# Editing a minibinder against a bacterial UPF0033 domain-containing protein

Target sequence: MSEEIKVDKVMDLKGLPCPMPILKVTKGIKEVEIGQVIEVWSTDPGSINDFPSWARTRGHEILKIDPNGTVTKFYIKRLV

Starting binder: DEIDEEIREFARELERNFDSDAEVEEFLFLIDAFINLYDRIKDRERIRYFRRIEEVLLEKLRELERRRRND

Here is the predicted structure of the unmutated complex.
Amino acid sequence: MSEEIKVDKVMDLKGLPCPMPILKVTKGIKEVEIGQVIEVWSTDPGSINDFPSWARTRGHEILKIDPNGTVTKFYIKRLV
Amino acid sequence: DEIDEEIREFARELERNFDSDAEVEEFLFLIDAFINLYDRIKDRERIRYFRRIEEVLLEKLRELERRRRND
Repeated sequence: MSEEIKVDKVMDLKGLPCPMPILKVTKGIKEVEIGQVIEVWSTDPGSINDFPSWARTRGHEILKIDPNGTVTKFYIKRLV
Repeated sequence: DEIDEEIREFARELERNFDSDAEVEEFLFLIDAFINLYDRIKDRERIRYFRRIEEVLLEKLRELERRRRND
């Protein structure tokens, strides 16, 4: 089953060590409007825990986590 | 060494992309939360790394505060 999520911004953060992906997403999420979605690419293994914790703390929503080998894609909806 | 280079790259990215003391303060709170996370799973190498990141953020914050005082 393929879910079609409309993506408004893509952030390629492959190769960046934690915590740089979180810091860049903190800035990048503000570049979209409330209700819009960013797709974030990360190769840092800690991201699987970091992004859900970050989203909960910041008041945003993780719509999907799509692991694919060494790259994980996070679909994050801005709520505030 | 690779860790030192990663810290230097982080510092360069921080300087290039973030020039607000409020943003740096926000990042310090986030880093503290992640240090607590890694402490719970006892990942001491990750904690050590994040404490070095924290030092870079604190140095950046002091620099930004000095610049604002001089402006």

All structures and outcomes here are computational predictions that have not been tested by experiment.

## Variant 1: F27L, R46G, F50W

How do these edits compare with the starting binder, our first reference?

Prediction: The variant is predicted to bind worse. In the reference, binder F27 rests against target L23 and T26, binder R46 forms a salt bridge with target D44, and binder F50 covers target C18 and P19. The variant cannot be placed reliably, so which change matters is unclear.

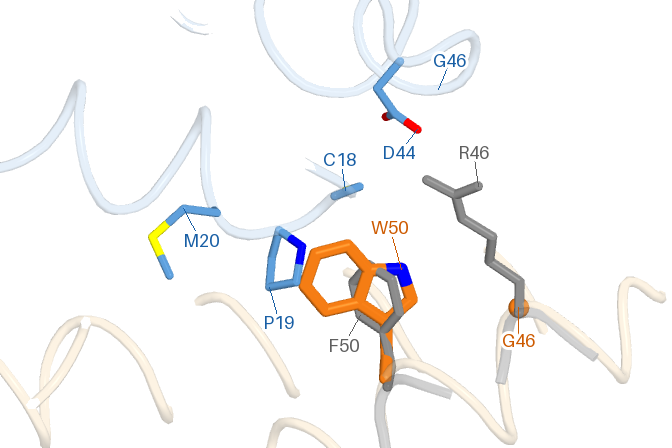
F50W and R46G, overlaid on the reference pose near target C18, P19, M20 and D44, with old side chains gray, new ones orange and target residues blue. Only one of the repeated predictions is pictured each time, with dashes for its possible hydrogen bonds; the text goes by what most predictions agree on, which may be fewer bonds.

## Variant 2: E9M, Y38R

What happens when the binder loses an acid and gains an arginine?

Prediction: Predicted binding is reduced. Binder E9 has no lasting target contact, while binder Y38 hydrogen-bonds to target D50. Arginine could in principle pair with that aspartate, but may lack the positioning a rigid ring provides. No dependable structure emerges to test this idea.

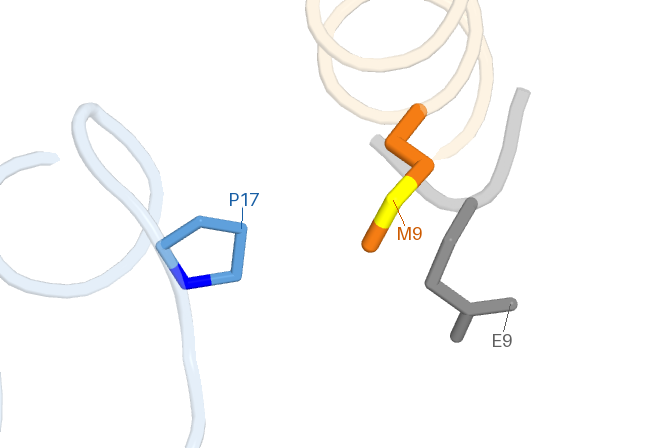
E9M beside target P17.

## Variant 3: E13K, E26D, F50Y

How do a charge reversal, a shorter acid and an added hydroxyl fare together?

Prediction: They come out far behind, with no trustworthy pose. In the reference, binder E13 pairs with target K24, and binder E26 with target K30 and R58. A lysine facing target K24 may be repelled, though its effect cannot be separated from the other edits.

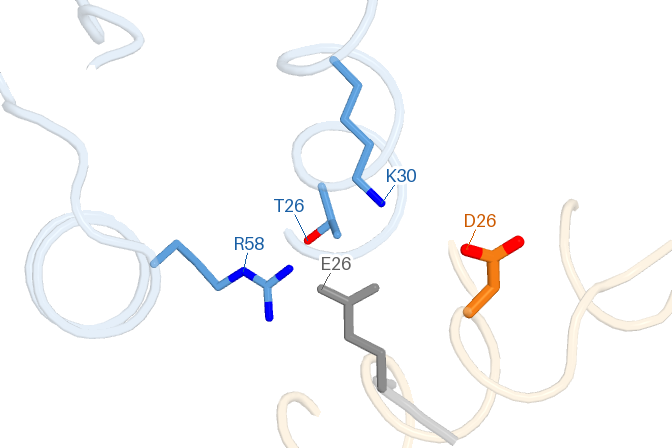
E26D, overlaid on the reference pose, with target T26, K30 and R58.

## Variant 4: L30V, I41M, Y49V

What comes of introducing two valines and a methionine?

Prediction: Predicted binding is improved, and this variant becomes the reference. On the second helix, binder L30 touches target I22 and W54, whereas the smaller V30 meets target W54 and R58. Binder M41 reaches target N49, where isoleucine had no steady partner. On the third helix, binder V49 largely gives up the tyrosine's contact with target C18.

Elsewhere, binder F34 gains target W54 and binder Y38 gains target N49, while binder I31 and F50 leave target P19. The second helix may sit more snugly, but no single edit can take the credit.

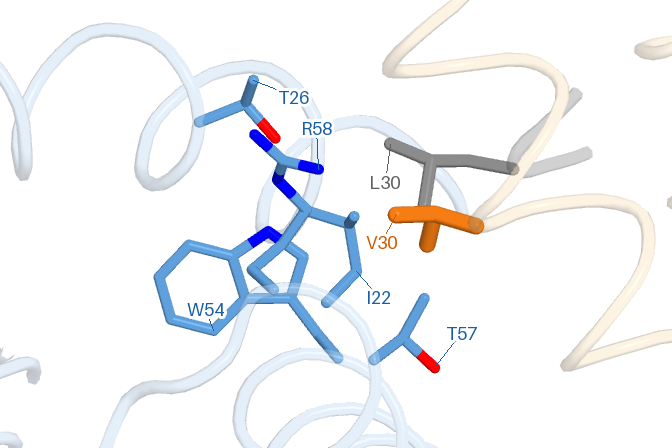
L30V among target I22, T26, W54, T57 and R58.

## Variant 5: E13K, E23L, A33S

What follows from replacing two glutamates and an alanine?

Prediction: The edits are predicted to destabilize the complex. Binder K13 loses the glutamate's hold on target M20 and K24. Binder L23 still touches target K27 but cannot keep the salt bridge, and binder S33 only grazes target T57, which alanine lay against. The lost charge pairs plausibly outweigh gains elsewhere, such as binder I31 meeting target P19 and L23.

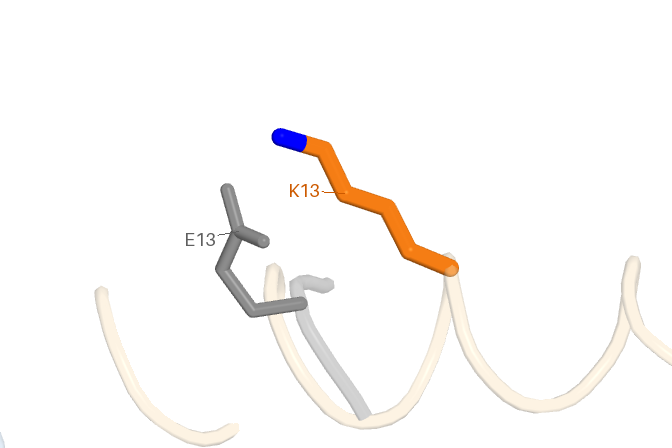
E13K, with the reference overlaid on the new pose and no target residue near enough to draw.

## Variant 6: E13K, Y38T, I53F

How does the binder respond to an edit in each helix?

Prediction: It is predicted to bind much worse, and its placement is uncertain. Besides E13K reversing the charge opposite target K24, threonine is probably too short to replace binder Y38 against target N49 and D50. Phenylalanine might also crowd target P19, where binder I53 sits.

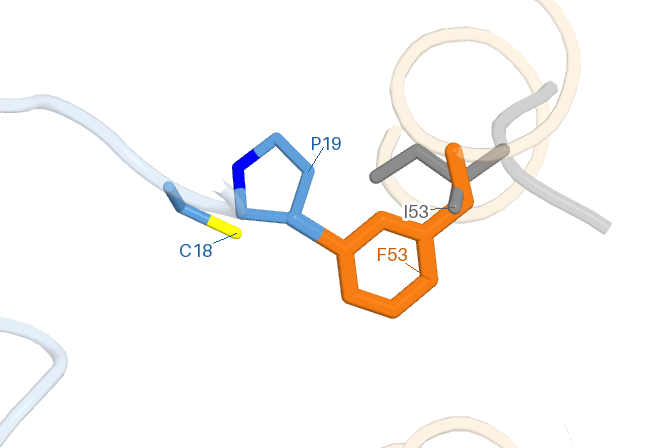
I53F near target C18 and P19.

## Variant 7: F27L, I47T

What is the effect of two smaller side chains?

Prediction: Predicted binding is sharply reduced, leaving no reliable pose. Binder F27 lies across target I22, L23 and T26, while binder I47 makes no steady target contact. Losing the broad ring is the more direct explanation, although threonine could also unsettle the binder's third helix.

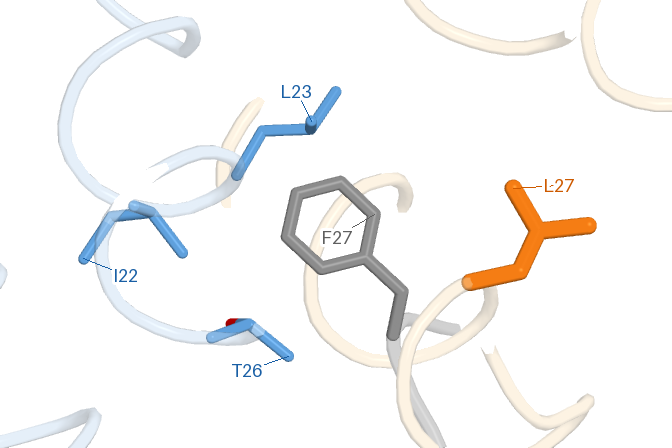
F27L with target I22, L23 and T26.

## Variant 8: F29N, R46E

Where do an aromatic-to-amide swap and a charge reversal leave the binder?

Prediction: It comes out behind. Binder N29 loses the ring's contact with target T57. Binder R46, paired with target D50 in this reference, becomes a glutamate that merely brushes target C18. A negative charge probably suits this acidic area poorly. Binder N17 also lets go of target K27.

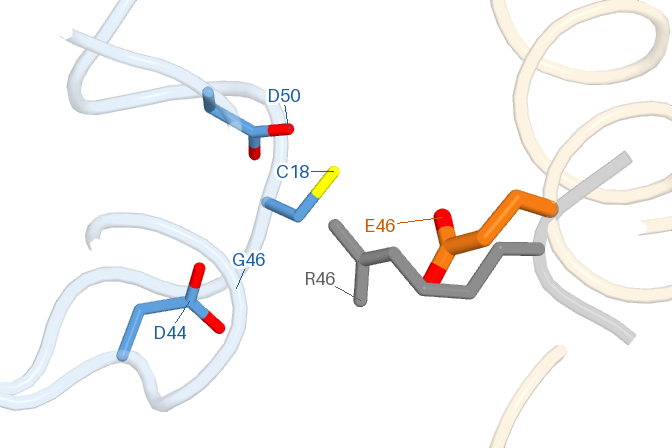
R46E near target C18, D44, G46 and D50.

## Variant 9: N17W, E23N, F29M

How does the complex take edits facing target K27 and T57?

Prediction: The set is predicted to be very harmful. In the reference, target K27 is held by a backbone hydrogen bond from binder N17 and a salt bridge from binder E23, while binder F29 touches target T57. Removing the charge and adding a bulky tryptophan may disrupt this arrangement, but the new contacts are too uncertain to read.

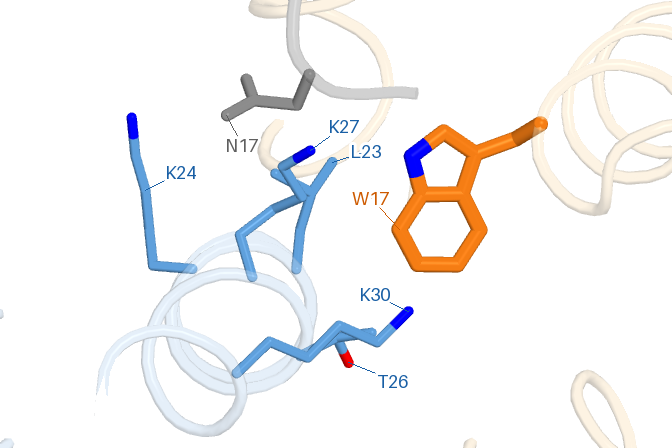
N17W, overlaid on the reference pose, near target L23, K24, T26, K27 and K30.

## Variant 10: N17Y, F27I, A33K

What if a ring is added, another removed and a lysine introduced?

Prediction: The variant falls far behind and has no credible pose. Isoleucine may cover target I22, L23 and T26 less well than binder F27 does. The other edits put larger side chains beside target K27 and T57, so crowding is also possible.

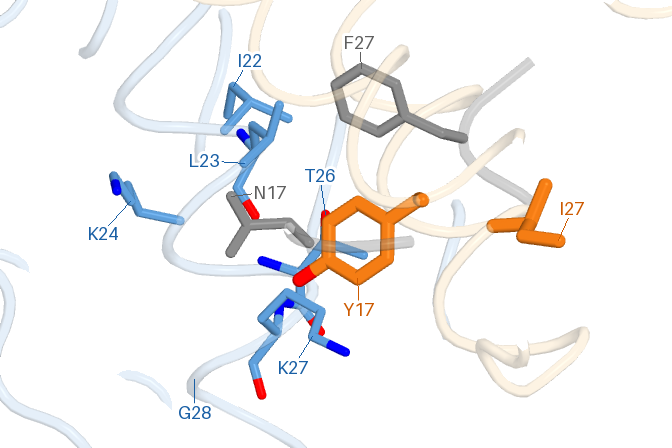
N17Y and F27I, overlaid on the reference pose, near target I22, L23, K24, T26 and K27.

## Variant 11: V30T, Y38M, M41S

What do these edits along the second helix do?

Prediction: They are predicted to destabilize the complex greatly. Binder T30 brings a hydroxyl to where valine meets target W54 and R58. Methionine cannot reproduce the hydrogen bond from binder Y38 to target D50, and binder S41 probably falls short of target N49. Without a dependable pose, all remain possible causes.

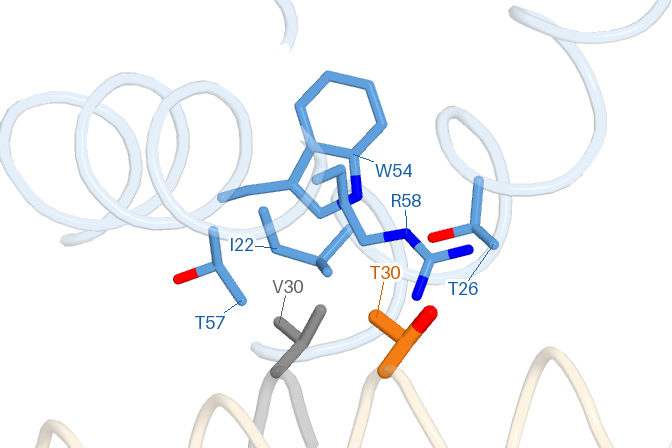
V30T among target I22, T26, W54, T57 and R58.

## Variant 12: E6S, F50Y

What do two new hydroxyl groups change?

Prediction: The variant is predicted to bind better and becomes the reference. Binder S6 keeps the glutamate's contact with target P17 and adds a hydrogen bond to the backbone of target C18. Binder Y50 stays against target C18, as phenylalanine did, and also hydrogen-bonds to target D50.

Both edits add a polar link while preserving an existing contact, which may outweigh some lost contact with target M20 and K27. F50Y was also in variant 3, a reminder that a group's result need not apply to each member.

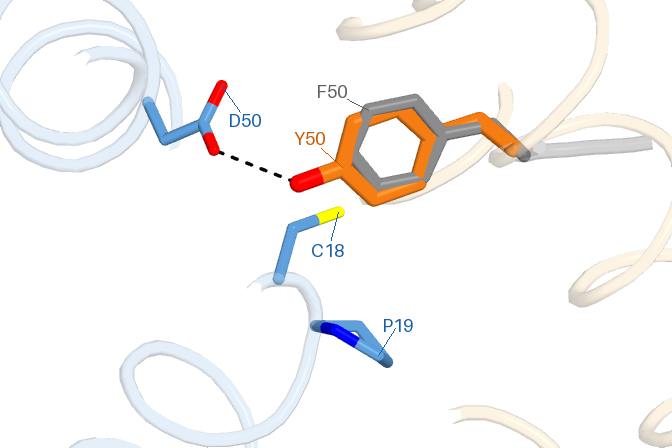
F50Y with target C18, P19 and D50.

## Variant 13: E9M, N17Q, L37M

How do two methionines and a longer amide fare?

Prediction: They come out ahead and are carried forward into the reference. Binder M9 spans target P17 and M20, where glutamate touched only the latter. Binder Q17 stays on target K27 and also reaches target L23, hydrogen-bonding to its backbone. Binder M37 adds target S53 to the leucine's contact with target N49. Flexible side chains with more reach seem to fill out the interface, though their separate contributions are unknown.

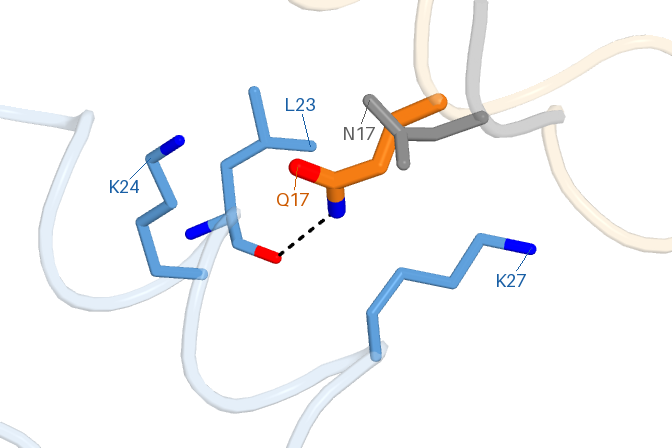
N17Q beside target L23, K24 and K27.

## Variant 14: E26D, F29E, F34N

What happens when an acid shortens and two rings give way to polar groups?

Prediction: Predicted binding is essentially unchanged, and the reference stays. Binder D26 keeps the salt bridge to target R58 but loses target K30, and binder E29 only skims target T57. Binder N34 trades the ring's contacts with target I22, D50, S53 and W54 for a hydrogen bond to that serine. This may partly compensate, but the contacts do not fully explain why the cost is so small.

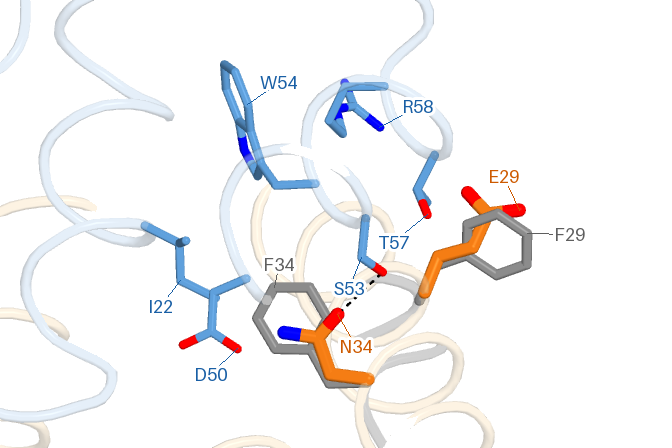
F34N and F29E with target I22, D50, S53, W54, T57 and R58.

## Variant 15: E26D, Y38R

How does the shorter acid combine with an arginine?

Prediction: Predicted binding drops steeply, and no reliable placement emerges. Since E26D was tolerated in variant 14, suspicion falls on Y38R, which removes the ring lying against target N49 and the hydroxyl bonded to target D50. As variant 2 also suggests, an opposite charge seems a poor substitute for that geometry.

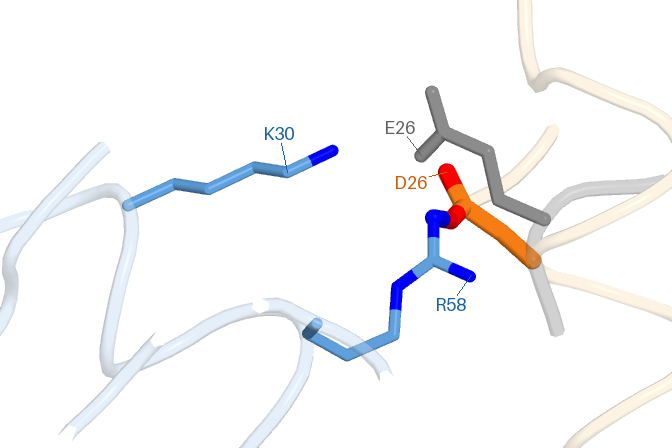
E26D beside target K30 and R58.

## Variant 16: E26D, F27V, R46K

What if three side chains shrink without changing charge?

Prediction: The variant is predicted to bind far worse, with its pose unresolved. Valine probably cannot span target I22, L23 and T26 like binder F27, consistent with the leucine and isoleucine variants. Lysine may also fail to reproduce the salt bridge from binder R46 to target D44.

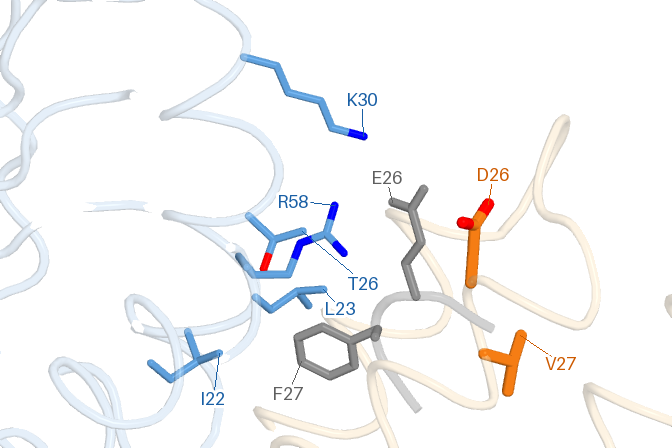
E26D and F27V, overlaid on the reference pose, with target I22, L23, T26, K30 and R58.

## Variant 17: Q17S, Y50W, V56A

What results from a larger ring and two smaller side chains?

Prediction: The combination is predicted to be harmful. Binder S17 retains target K27 but no longer reaches target L23. Binder W50 still covers target C18 and P19 but lacks the tyrosine's hydrogen bond to target D50. Binder position 56 has no steady target contact before or after, so the other two edits are likelier causes.

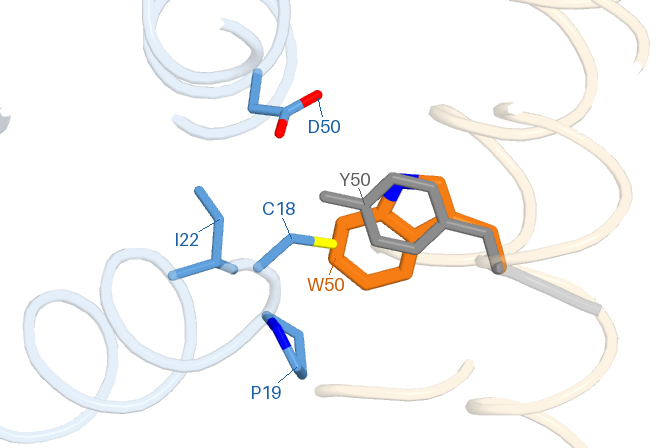
Y50W with target C18, P19, I22 and D50.

## The resulting design

Variant 13 is the best overall and is predicted to bind far better than the start. It carries E6S, E9M, N17Q, L30V, L37M, I41M, Y49V and F50Y.

Final binder: DEIDESIRMFARELERQFDSDAEVEEFLFVIDAFINMYDRMKDRERIRVYRRIEEVLLEKLRELERRRRND

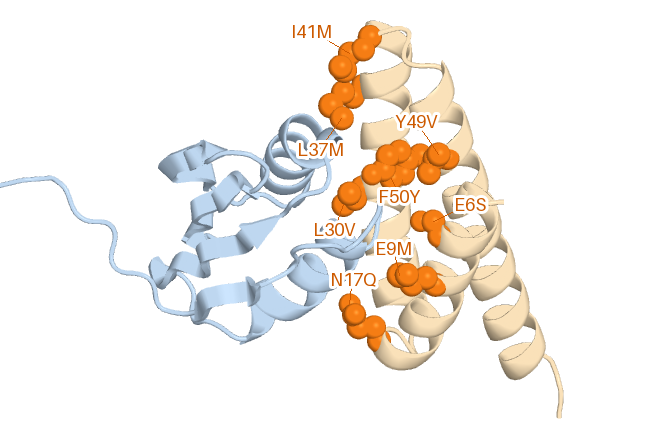
The whole final complex, with the target pale blue, the binder pale orange and side chains that differ from the start as orange spheres.

## What this target wants from a binder

The predictions favor a nonpolar center bordered by well-placed polar groups. Because edits always came in groups, preferences at single positions are inferences.

In the center, binder F10, F18, F27 and I53 cover target P19, M20, I22, L23 and T26, with phenylalanine favored at binder position 27. Target D50 appears best served by hydrogen bonds from binder Y38 and Y50. Around these, the models favor complementary charges: binder E13, E23 and E26 opposite target K24, K27, K30 and R58, and binder R46 near target D44.

They also favor a small hydrogen-bonding serine at binder position 6, glutamine at 17 to reach the target backbone, a compact valine at 30, and flexible methionines at 9, 37 and 41. Binder positions 26, 29 and 34 allow some latitude, at least when changed together.

The predictions argue against shrinking binder F27 to an aliphatic residue, replacing binder Y38 or R46, or reversing the charge of binder E13. Every variant containing one of these changes comes out behind.